Antibody variants against a Moraxellaceae DUF2171 protein

A tryptophan on a beta strand is the landmark of this site on the DUF2171 domain-containing protein from Moraxellaceae. The site also takes in neighbouring strands, loops and a helix near the N-terminus, and the binder is an antibody Fv with a heavy and a light chain. Structures and effects on binding alike are a prediction model's plausible estimates, and none has been measured.

Target sequence: MDLAEQLAVFAEKGNQQRIHLTDGRTLQGWIMEIREDDLLMSTGFSEKQGKDDWIPFTSIHLDQLQYWDTQQSLWAPFTIDPQ

Starting design: VH: EVQLVESGGGLVQPGGSLRLSCAASGFLLYINLINWVRQAPGKGLEWVGEIQSRINGGTTHYAESVKGRFTISRDDSKNSLYLQMNSLKTEDTAVYYCARDSPAKLPNNRQVPVVYPWGQGTTVTVSS VL: DIVMTQTPLSLSVTPGQPASISCKSSQSLVDSNGLTLLNWVLQKPGQSPQRLIYEASNRASGVPDRFSGSGSGTDFTLKISRVEAEDVGVYYCMQILSPLTFGQGTKLEIK

A model of the two together, with the target as the first chain:
Amino acid sequence: MDLAEQLAVFAEKGNQQRIHLTDGRTLQGWIMEIREDDLLMSTGFSEKQGKDDWIPFTSIHLDQLQYWDTQQSLWAPFTIDPQ
Amino acid sequence: EVQLVESGGGLVQPGGSLRLSCAASGFLLYINLINWVRQAPGKGLEWVGEIQSRINGGTTHYAESVKGRFTISRDDSKNSLYLQMNSLKTEDTAVYYCARDSPAKLPNNRQVPVVYPWGQGTTVTVSS
Amino acid sequence: DIVMTQTPLSLSVTPGQPASISCKSSQSLVDSNGLTLLNWVLQKPGQSPQRLIYEASNRASGVPDRFSGSGSGTDFTLKISRVEAEDVGVYYCMQILSPLTFGQGTKLEIK
């Protein structure tokens, strides 16, 4: 699986995803679209006031991907296979 | 900003063949489930078939009315999908759409599949 | 396949009046996650289908609040509180729990 495919699997985990950016920001919400080198992250808590941003893969700490595990009520790690 | 654009429709005689194309922009086709849907003149919408994401094996499924005659394929490098239609019948006359199963956000921070986007359609006429 | 049945198939409405469209599915549209996989789409004259309502009751982006969806399980309703001229077209209910199937469509016309 390529990186975009692995991020698509990540986007299906839990009800929310959390990513940590290289600039120090933490984004929590949903991955809505995936392109070759970036993804669309929605961080809005309602559809009417949500903020959608395209995030380059290069600005994401790919070793710090998390999703909300409803069963354990915690943020669980998701691991990217470096190939 | 996401878009699907169909092309390749035209006039063909019964028993003939035609290949439709569906080009995507703003997203990667191979990570998505894509449907073909058709609409005969003056009639409702009818599902034709689907292709699943590459992760899900790129598996295809077809409506009984087209099984064995139609084949869905995908070219990941061109971000395009195709509908090969063989042994065409007059009943295959329709506008053909491609449409993506995609996630939509719910107010309670959940996601649900919807069908978006739809292409503009391409017209196939099978007539003597 | 899941059969979707719409009523009425045709509806003629005076502008400003309400409209109501029923959709029934041959089996429950609730998936294993508790989500109801019922959508409404609108096909305006000469156009491709466009999303209107998803998950039975959620309006798609840009859809006016005069449109509302309700229902659960197998019985669903689309309501338009005040019909406007731009609302003309064919309304379809559609399920996405299994291969897509559609209701027969309801043609909305202005009287």

Residues are numbered sequentially along each chain, not by an antibody scheme. Each candidate is made from the baseline, the best design up to that point, and compared with it.

Heavy Pro103→Leu, in CDR-H3, gives a better predicted binder. The proline only grazes target Met32, and the leucine has no lasting contact with the target, so the contacts do not explain the gain. Proline restricts the backbone, and removing it may let the loop settle more comfortably. The swap enters the baseline.

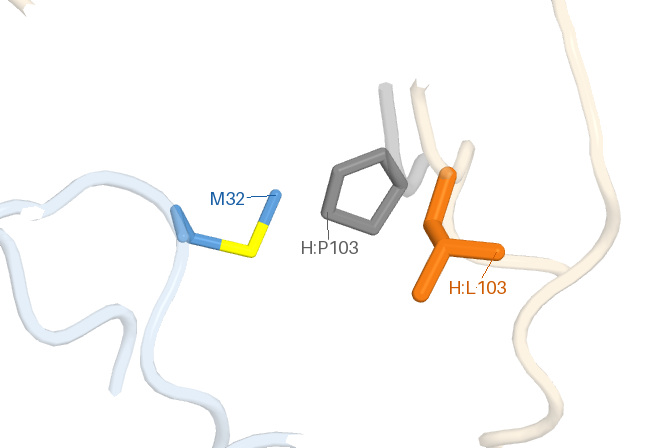
Heavy Pro103→Leu near target Met32, with the old side chain in gray, the new one in orange and the target residue in blue. The close-ups each come from a single predicted structure, whose polar contacts are dashed; the text goes by what most predictions agree on, which may be fewer bonds.

With heavy Ser53→Lys, in CDR-H2, the candidate is a better predicted binder. The serine has no regular partner on the target, whereas the lysine forms a salt bridge with Glu12 on the target's helix. A long, positively charged side chain apparently reaches an acidic group that the short serine leaves unused. Heavy Lys53 is carried forward.

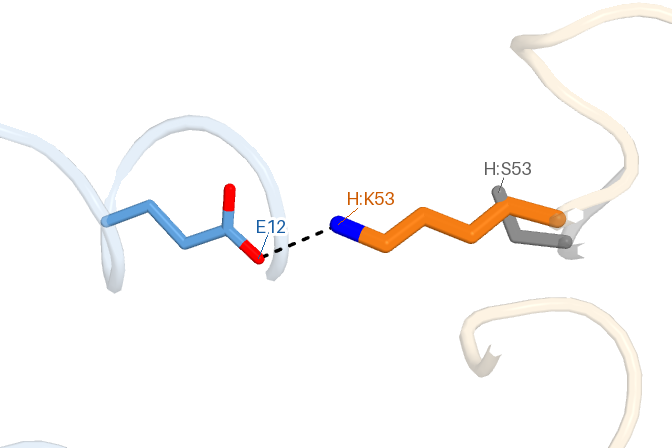
Heavy Ser53→Lys with target Glu12.

Heavy Tyr30→Lys, in CDR-H1, leaves predicted binding about the same. The tyrosine hydrogen-bonds to target Asp2 and rests against both that residue and target Glu5. The lysine instead makes salt bridges with target Asp2 and Glu36. This acidic patch seems to accept either a polar ring or a positive charge, with the new ion pairs roughly making up for the lost ring contacts. The baseline keeps the tyrosine.

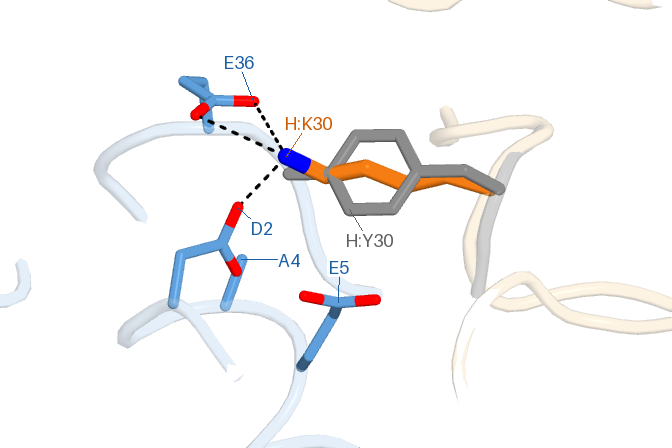
Heavy Tyr30→Lys among target Asp2, Ala4, Glu5 and Glu36.

The swap heavy Arg54→Ile, in CDR-H2, makes a far poorer predicted binder. In the baseline, the arginine forms salt bridges with target Asp2 and Glu5. With isoleucine, the antibody cannot be placed reliably on the target, so there are no new contacts to interpret. A short hydrocarbon side chain offers nothing to complement these carboxylates, and the result suggests that the arginine helps anchor the whole complex. It stays in the baseline.

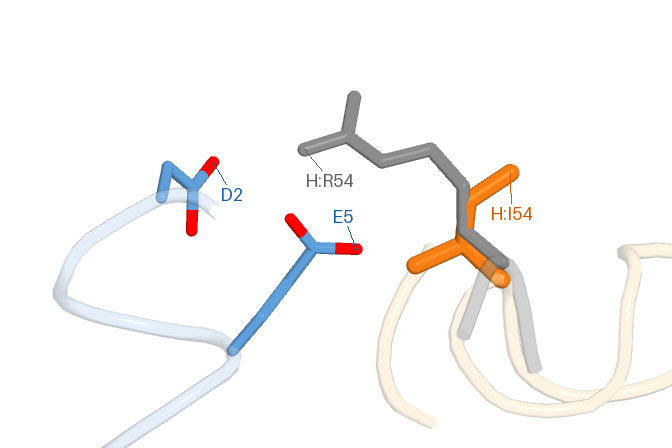
Heavy Arg54→Ile with target Asp2 and Glu5.

Heavy Lys53→Leu yields a poorer predicted binder. The salt bridge to target Glu12 disappears, and the leucine finds no consistent contact in its place. Both small, polar serine and larger, hydrophobic leucine fall behind lysine here, which points to charge and reach, more than bulk, as the useful properties. The lysine is retained.

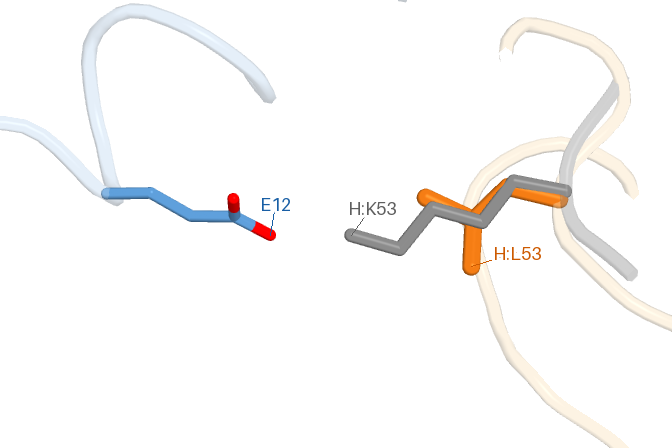
Heavy Lys53→Leu beside target Glu12.

The candidate with heavy Gly26→Gln, in CDR-H1, is a better predicted binder. Glycine only brushes target Arg35 and Trp54, while glutamine supplies an amide that hydrogen-bonds to that arginine. The added bond is a likely source of the gain, although contacts also change in CDR-H3: heavy Asn109 and Gln111 stop leaning on target Trp30, and the asparagine settles against target Asn15. Heavy Gln26 joins the baseline.

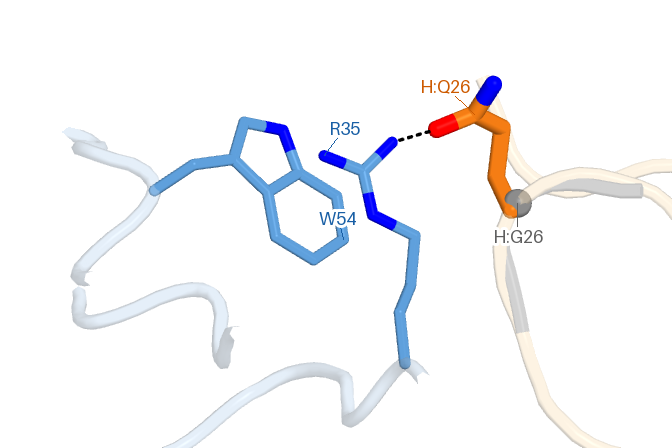
Heavy Gly26→Gln with target Arg35 and Trp54.

Made together in CDR-H3, heavy Asn109→Gly/Val112→Gly produce a better predicted binder. The asparagine lies against target Asn15 and Gln16, hydrogen-bonding to both, with a backbone bond in the case of Asn15. Glycine at that position makes a backbone hydrogen bond to target Trp30 instead. Heavy position 112 has no persistent target contact before or after.

Nearby, heavy Lys105 gains hydrogen bonds to target Ser42 and the backbone of target Gly44, and heavy Gln111 returns to target Trp30. Glycine permits backbone angles that other residues disfavor, which may help the loop fit this surface. Neither swap is tested alone, so the credit belongs to the pair, and both are carried forward.

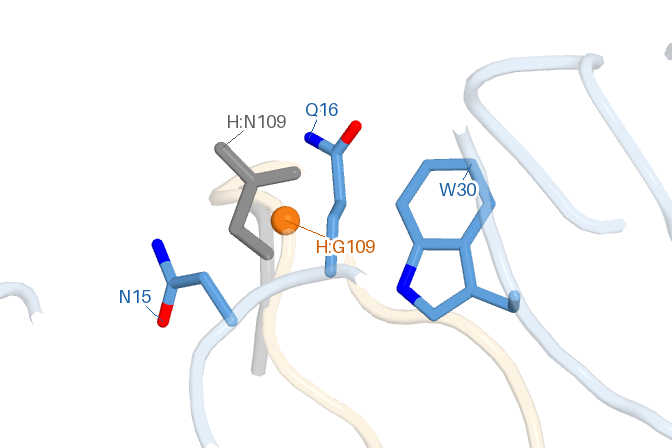
Heavy Asn109→Gly with target Asn15, Gln16 and Trp30.

Heavy Ile31→Met, in CDR-H1, results in a much poorer predicted binder. The isoleucine sits between Glu5 and Ala8 of the target's helix and Ile34 of a target strand. Methionine still meets target Glu5 and Ile34 but exchanges Ala8 for Ala4, and neighbouring heavy Tyr30 no longer rests on target Asp2. Both side chains are hydrophobic, so shape is the probable issue: a compact, branched residue seems to fit where a longer, flexible one disturbs its surroundings. The isoleucine remains.

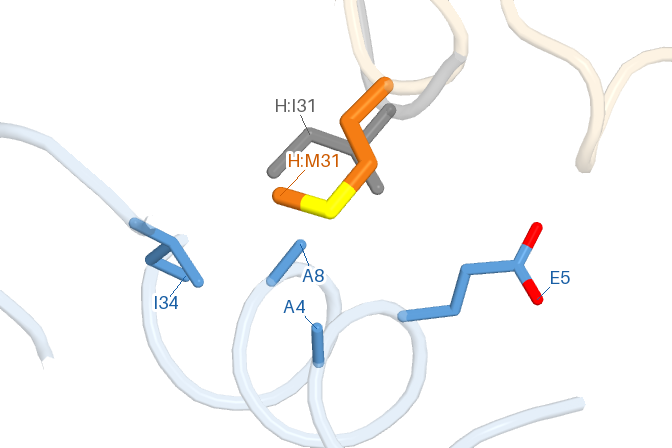
Heavy Ile31→Met among target Ala4, Glu5, Ala8 and Ile34.

Light Leu35→Asn, in CDR-L1, makes no appreciable difference to predicted binding. Neither residue engages the target in a sustained way, which is consistent with the position accepting both a hydrophobic and a polar side chain. The baseline is unchanged.

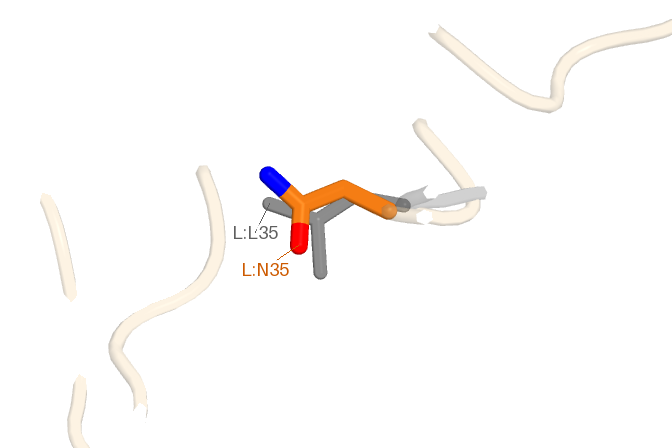
Light Leu35→Asn, with no target residue close enough to be drawn.

With heavy Lys105→Tyr, in CDR-H3, the antibody becomes a poorer predicted binder. The lysine lies along target Trp30 and Met32 and hydrogen-bonds to target Ser42 and the backbone of Gly44. Tyrosine keeps only the tryptophan contact, and heavy Gln111 loses its own contact with that residue. Lysine seems suited to this mixed surface because it pairs a flexible hydrocarbon stem with a hydrogen-bonding tip, a geometry that a rigid ring cannot easily copy. The swap is dropped.

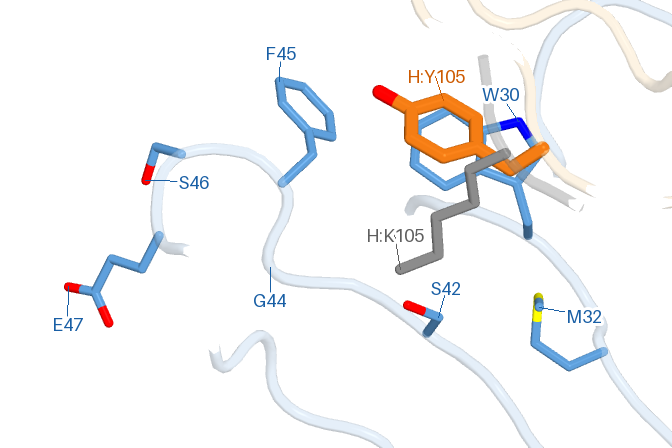
Heavy Lys105→Tyr with target Trp30, Met32, Ser42 and the loop from Gly44 to Glu47.

Heavy Ile55→Val/Ala104→Ile, in CDR-H2 and CDR-H3 respectively, give a poorer predicted binder. The valine touches target Met1 and Glu5, as the isoleucine it replaces does, and heavy position 104 has no stable target contact in either form. The visible losses lie elsewhere in CDR-H3. Heavy Lys105 gives up its hydrogen bonds to target Ser42 and Gly44, and heavy Gly109 its backbone bond to target Trp30. Extra bulk beside the lysine may displace the loop, or the smaller valine may fit less snugly, but the effects cannot be separated. Neither swap is kept.

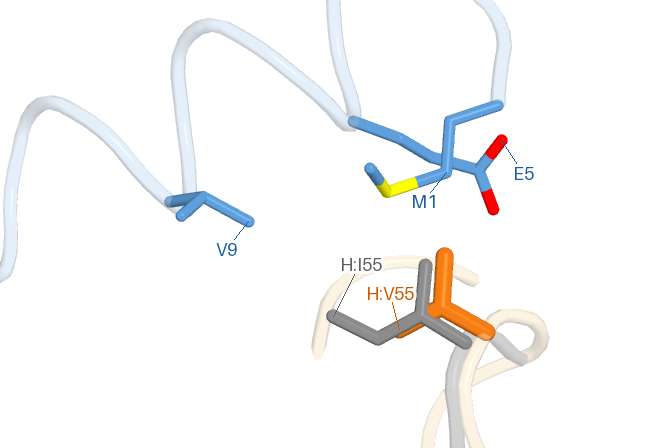
Heavy Ile55→Val with target Met1, Glu5 and Val9.

Heavy Phe27→Tyr, in CDR-H1, is a far poorer predicted binder than the baseline. The phenylalanine has only glancing contact with target Glu33, Ile34 and Arg35. The tyrosine skims Glu33 alone, and the framework residue heavy Val2 loses its contact with that same target glutamate. These small changes do not fully explain so large a drop. An aromatic residue here often supports the fold of CDR-H1, and the added hydroxyl may upset that support. Phenylalanine stays.

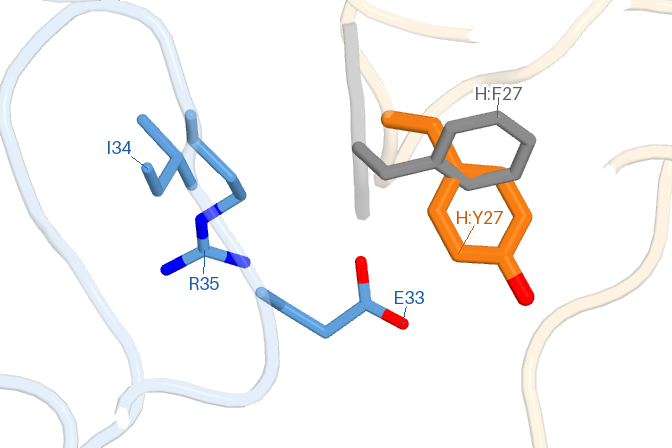
Heavy Phe27→Tyr beside target Glu33, Ile34 and Arg35.

After heavy Arg110→Ser, in CDR-H3, the candidate is about as good a predicted binder as before. The arginine sits at the fringe of target Asn15 and Trp30, and the serine makes no regular contact. Heavy Lys105 trades its hydrogen bonds to target Ser42 and Gly44 for bonds to the backbone of target Ala11 and Ile31, while heavy Gly109 loses its bond to target Trp30. The lysine's new partners may offset the losses, which would mean the loop has more than one workable arrangement. The baseline retains the arginine.

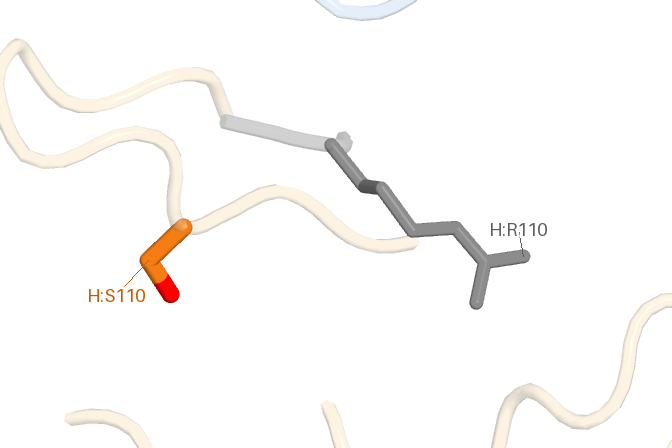
Heavy Arg110→Ser, with the old binder laid onto the new pose and no target residue near enough to be drawn.

Heavy Phe27→Asn makes the antibody a much poorer predicted binder. The phenylalanine's contacts with target Glu33, Ile34 and Arg35 are marginal, yet with asparagine the prediction settles on no dependable arrangement of the complex. Tyrosine keeps the ring and adds polarity, asparagine is polar and has no ring, and both cost heavily. Together they suggest that a nonpolar ring of this size holds the loop in shape. The swap is set aside.

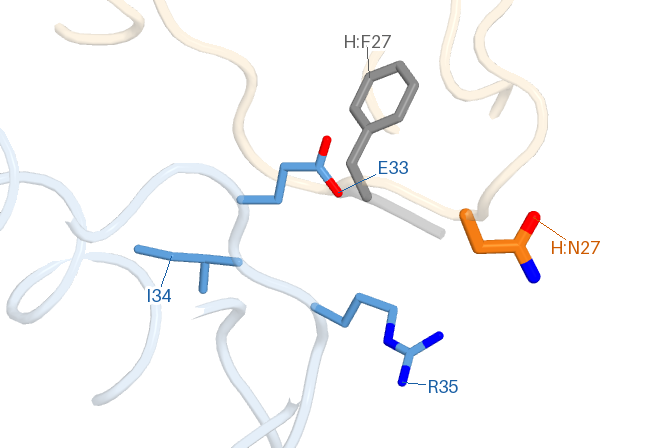
Heavy Phe27→Asn with target Glu33, Ile34 and Arg35.

The swap heavy Gly109→Glu leads to a poorer predicted binder. The glycine's backbone hydrogen bond to target Trp30 gives way to a faint contact between the glutamate and target Lys48, and the antibody shifts on the target. Heavy Lys105 loses target Met32, Ser42 and Gly44 but gains a backbone hydrogen bond to target Trp30, while heavy Leu106 comes to rest on target Trp30 and Met32. The loop probably cannot accommodate a long, acidic side chain in its baseline arrangement, and the replacement contacts appear not to compensate. Glycine is kept.

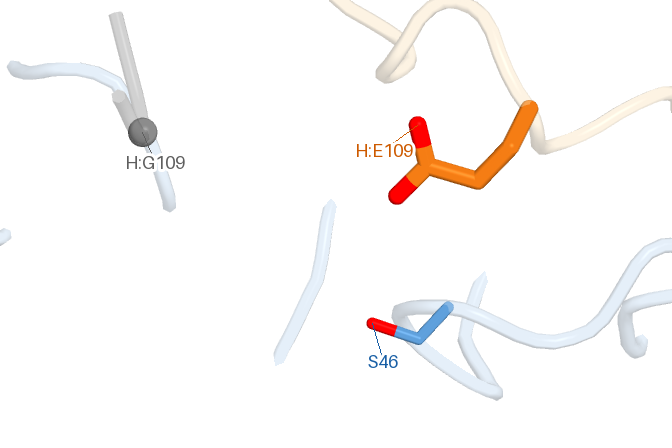
Heavy Gly109→Glu near target Ser46, with the old binder laid onto the new pose.

Heavy Gln26→Glu comes out level with the baseline in predicted binding. The hydrogen bond to target Arg35 becomes a salt bridge. The side chains are nearly identical in shape, so reaching the arginine with a polar group seems to matter more than carrying a charge, perhaps because a carboxylate is costlier to pull away from water. Glutamine remains in place.

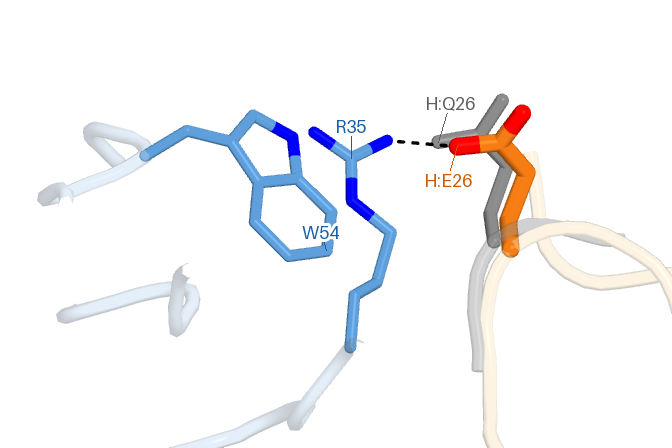
Heavy Gln26→Glu with target Arg35 and Trp54.

Light Ser61→Lys, in CDR-L2, gives neither a better nor a poorer predicted binder. The serine just reaches target Glu47, and the lysine lies more fully against it without forming a salt bridge. Bringing an opposite charge alongside this target loop apparently adds little, and the swap is not carried forward.

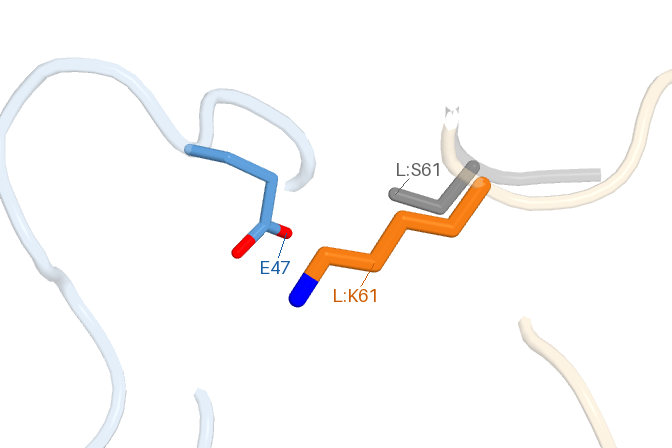
Light Ser61→Lys beside target Glu47.

The best design of the series carries heavy Gly26→Gln/Ser53→Lys/Pro103→Leu/Asn109→Gly/Val112→Gly with the original light chain. It is a far better predicted binder than the starting design, and its interface is modelled with confidence.

Final design: VH: EVQLVESGGGLVQPGGSLRLSCAASQFLLYINLINWVRQAPGKGLEWVGEIQKRINGGTTHYAESVKGRFTISRDDSKNSLYLQMNSLKTEDTAVYYCARDSLAKLPNGRQGPVVYPWGQGTTVTVSS VL: DIVMTQTPLSLSVTPGQPASISCKSSQSLVDSNGLTLLNWVLQKPGQSPQRLIYEASNRASGVPDRFSGSGSGTDFTLKISRVEAEDVGVYYCMQILSPLTFGQGTKLEIK

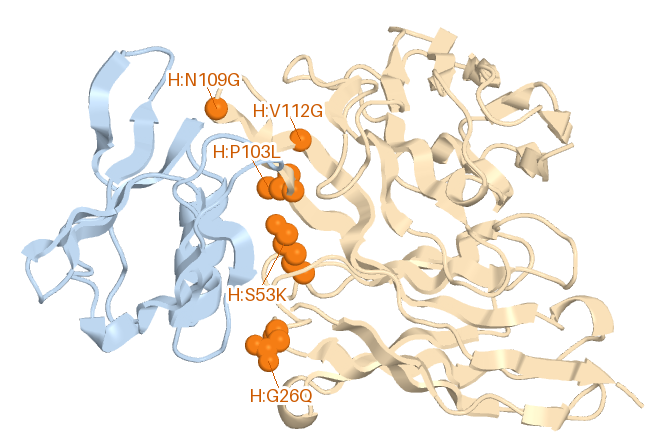
The whole final complex, with the target in pale blue, the binder in pale orange and the side chains that differ from the start as orange spheres.

Against this target, the predictions favor an interface carried by the heavy chain, with long, positive side chains facing the acidic N-terminal region. Heavy Arg54 pairs with target Asp2 and Glu5, and heavy Lys53 with target Glu12. Beside them, branched heavy Ile31 fits between helix and strand, heavy position 30 takes tyrosine or lysine, and heavy position 26 takes glutamine or glutamate to reach target Arg35. Heavy Arg100 also forms a salt bridge with target Glu33, though no candidate tests it.

Around target Trp30, the predictions favor lysine at heavy position 105, glycines at 109 and 112 taken as a pair, and leucine over proline at 103. The changes they weigh against, all on the heavy chain, are hydrophobic replacements for Lys53 or Arg54, methionine at 31, tyrosine at 105, glutamate at 109, and valine at 55 combined with isoleucine at 104. They also strongly favor keeping heavy Phe27 over more polar alternatives, despite how little of the target it touches.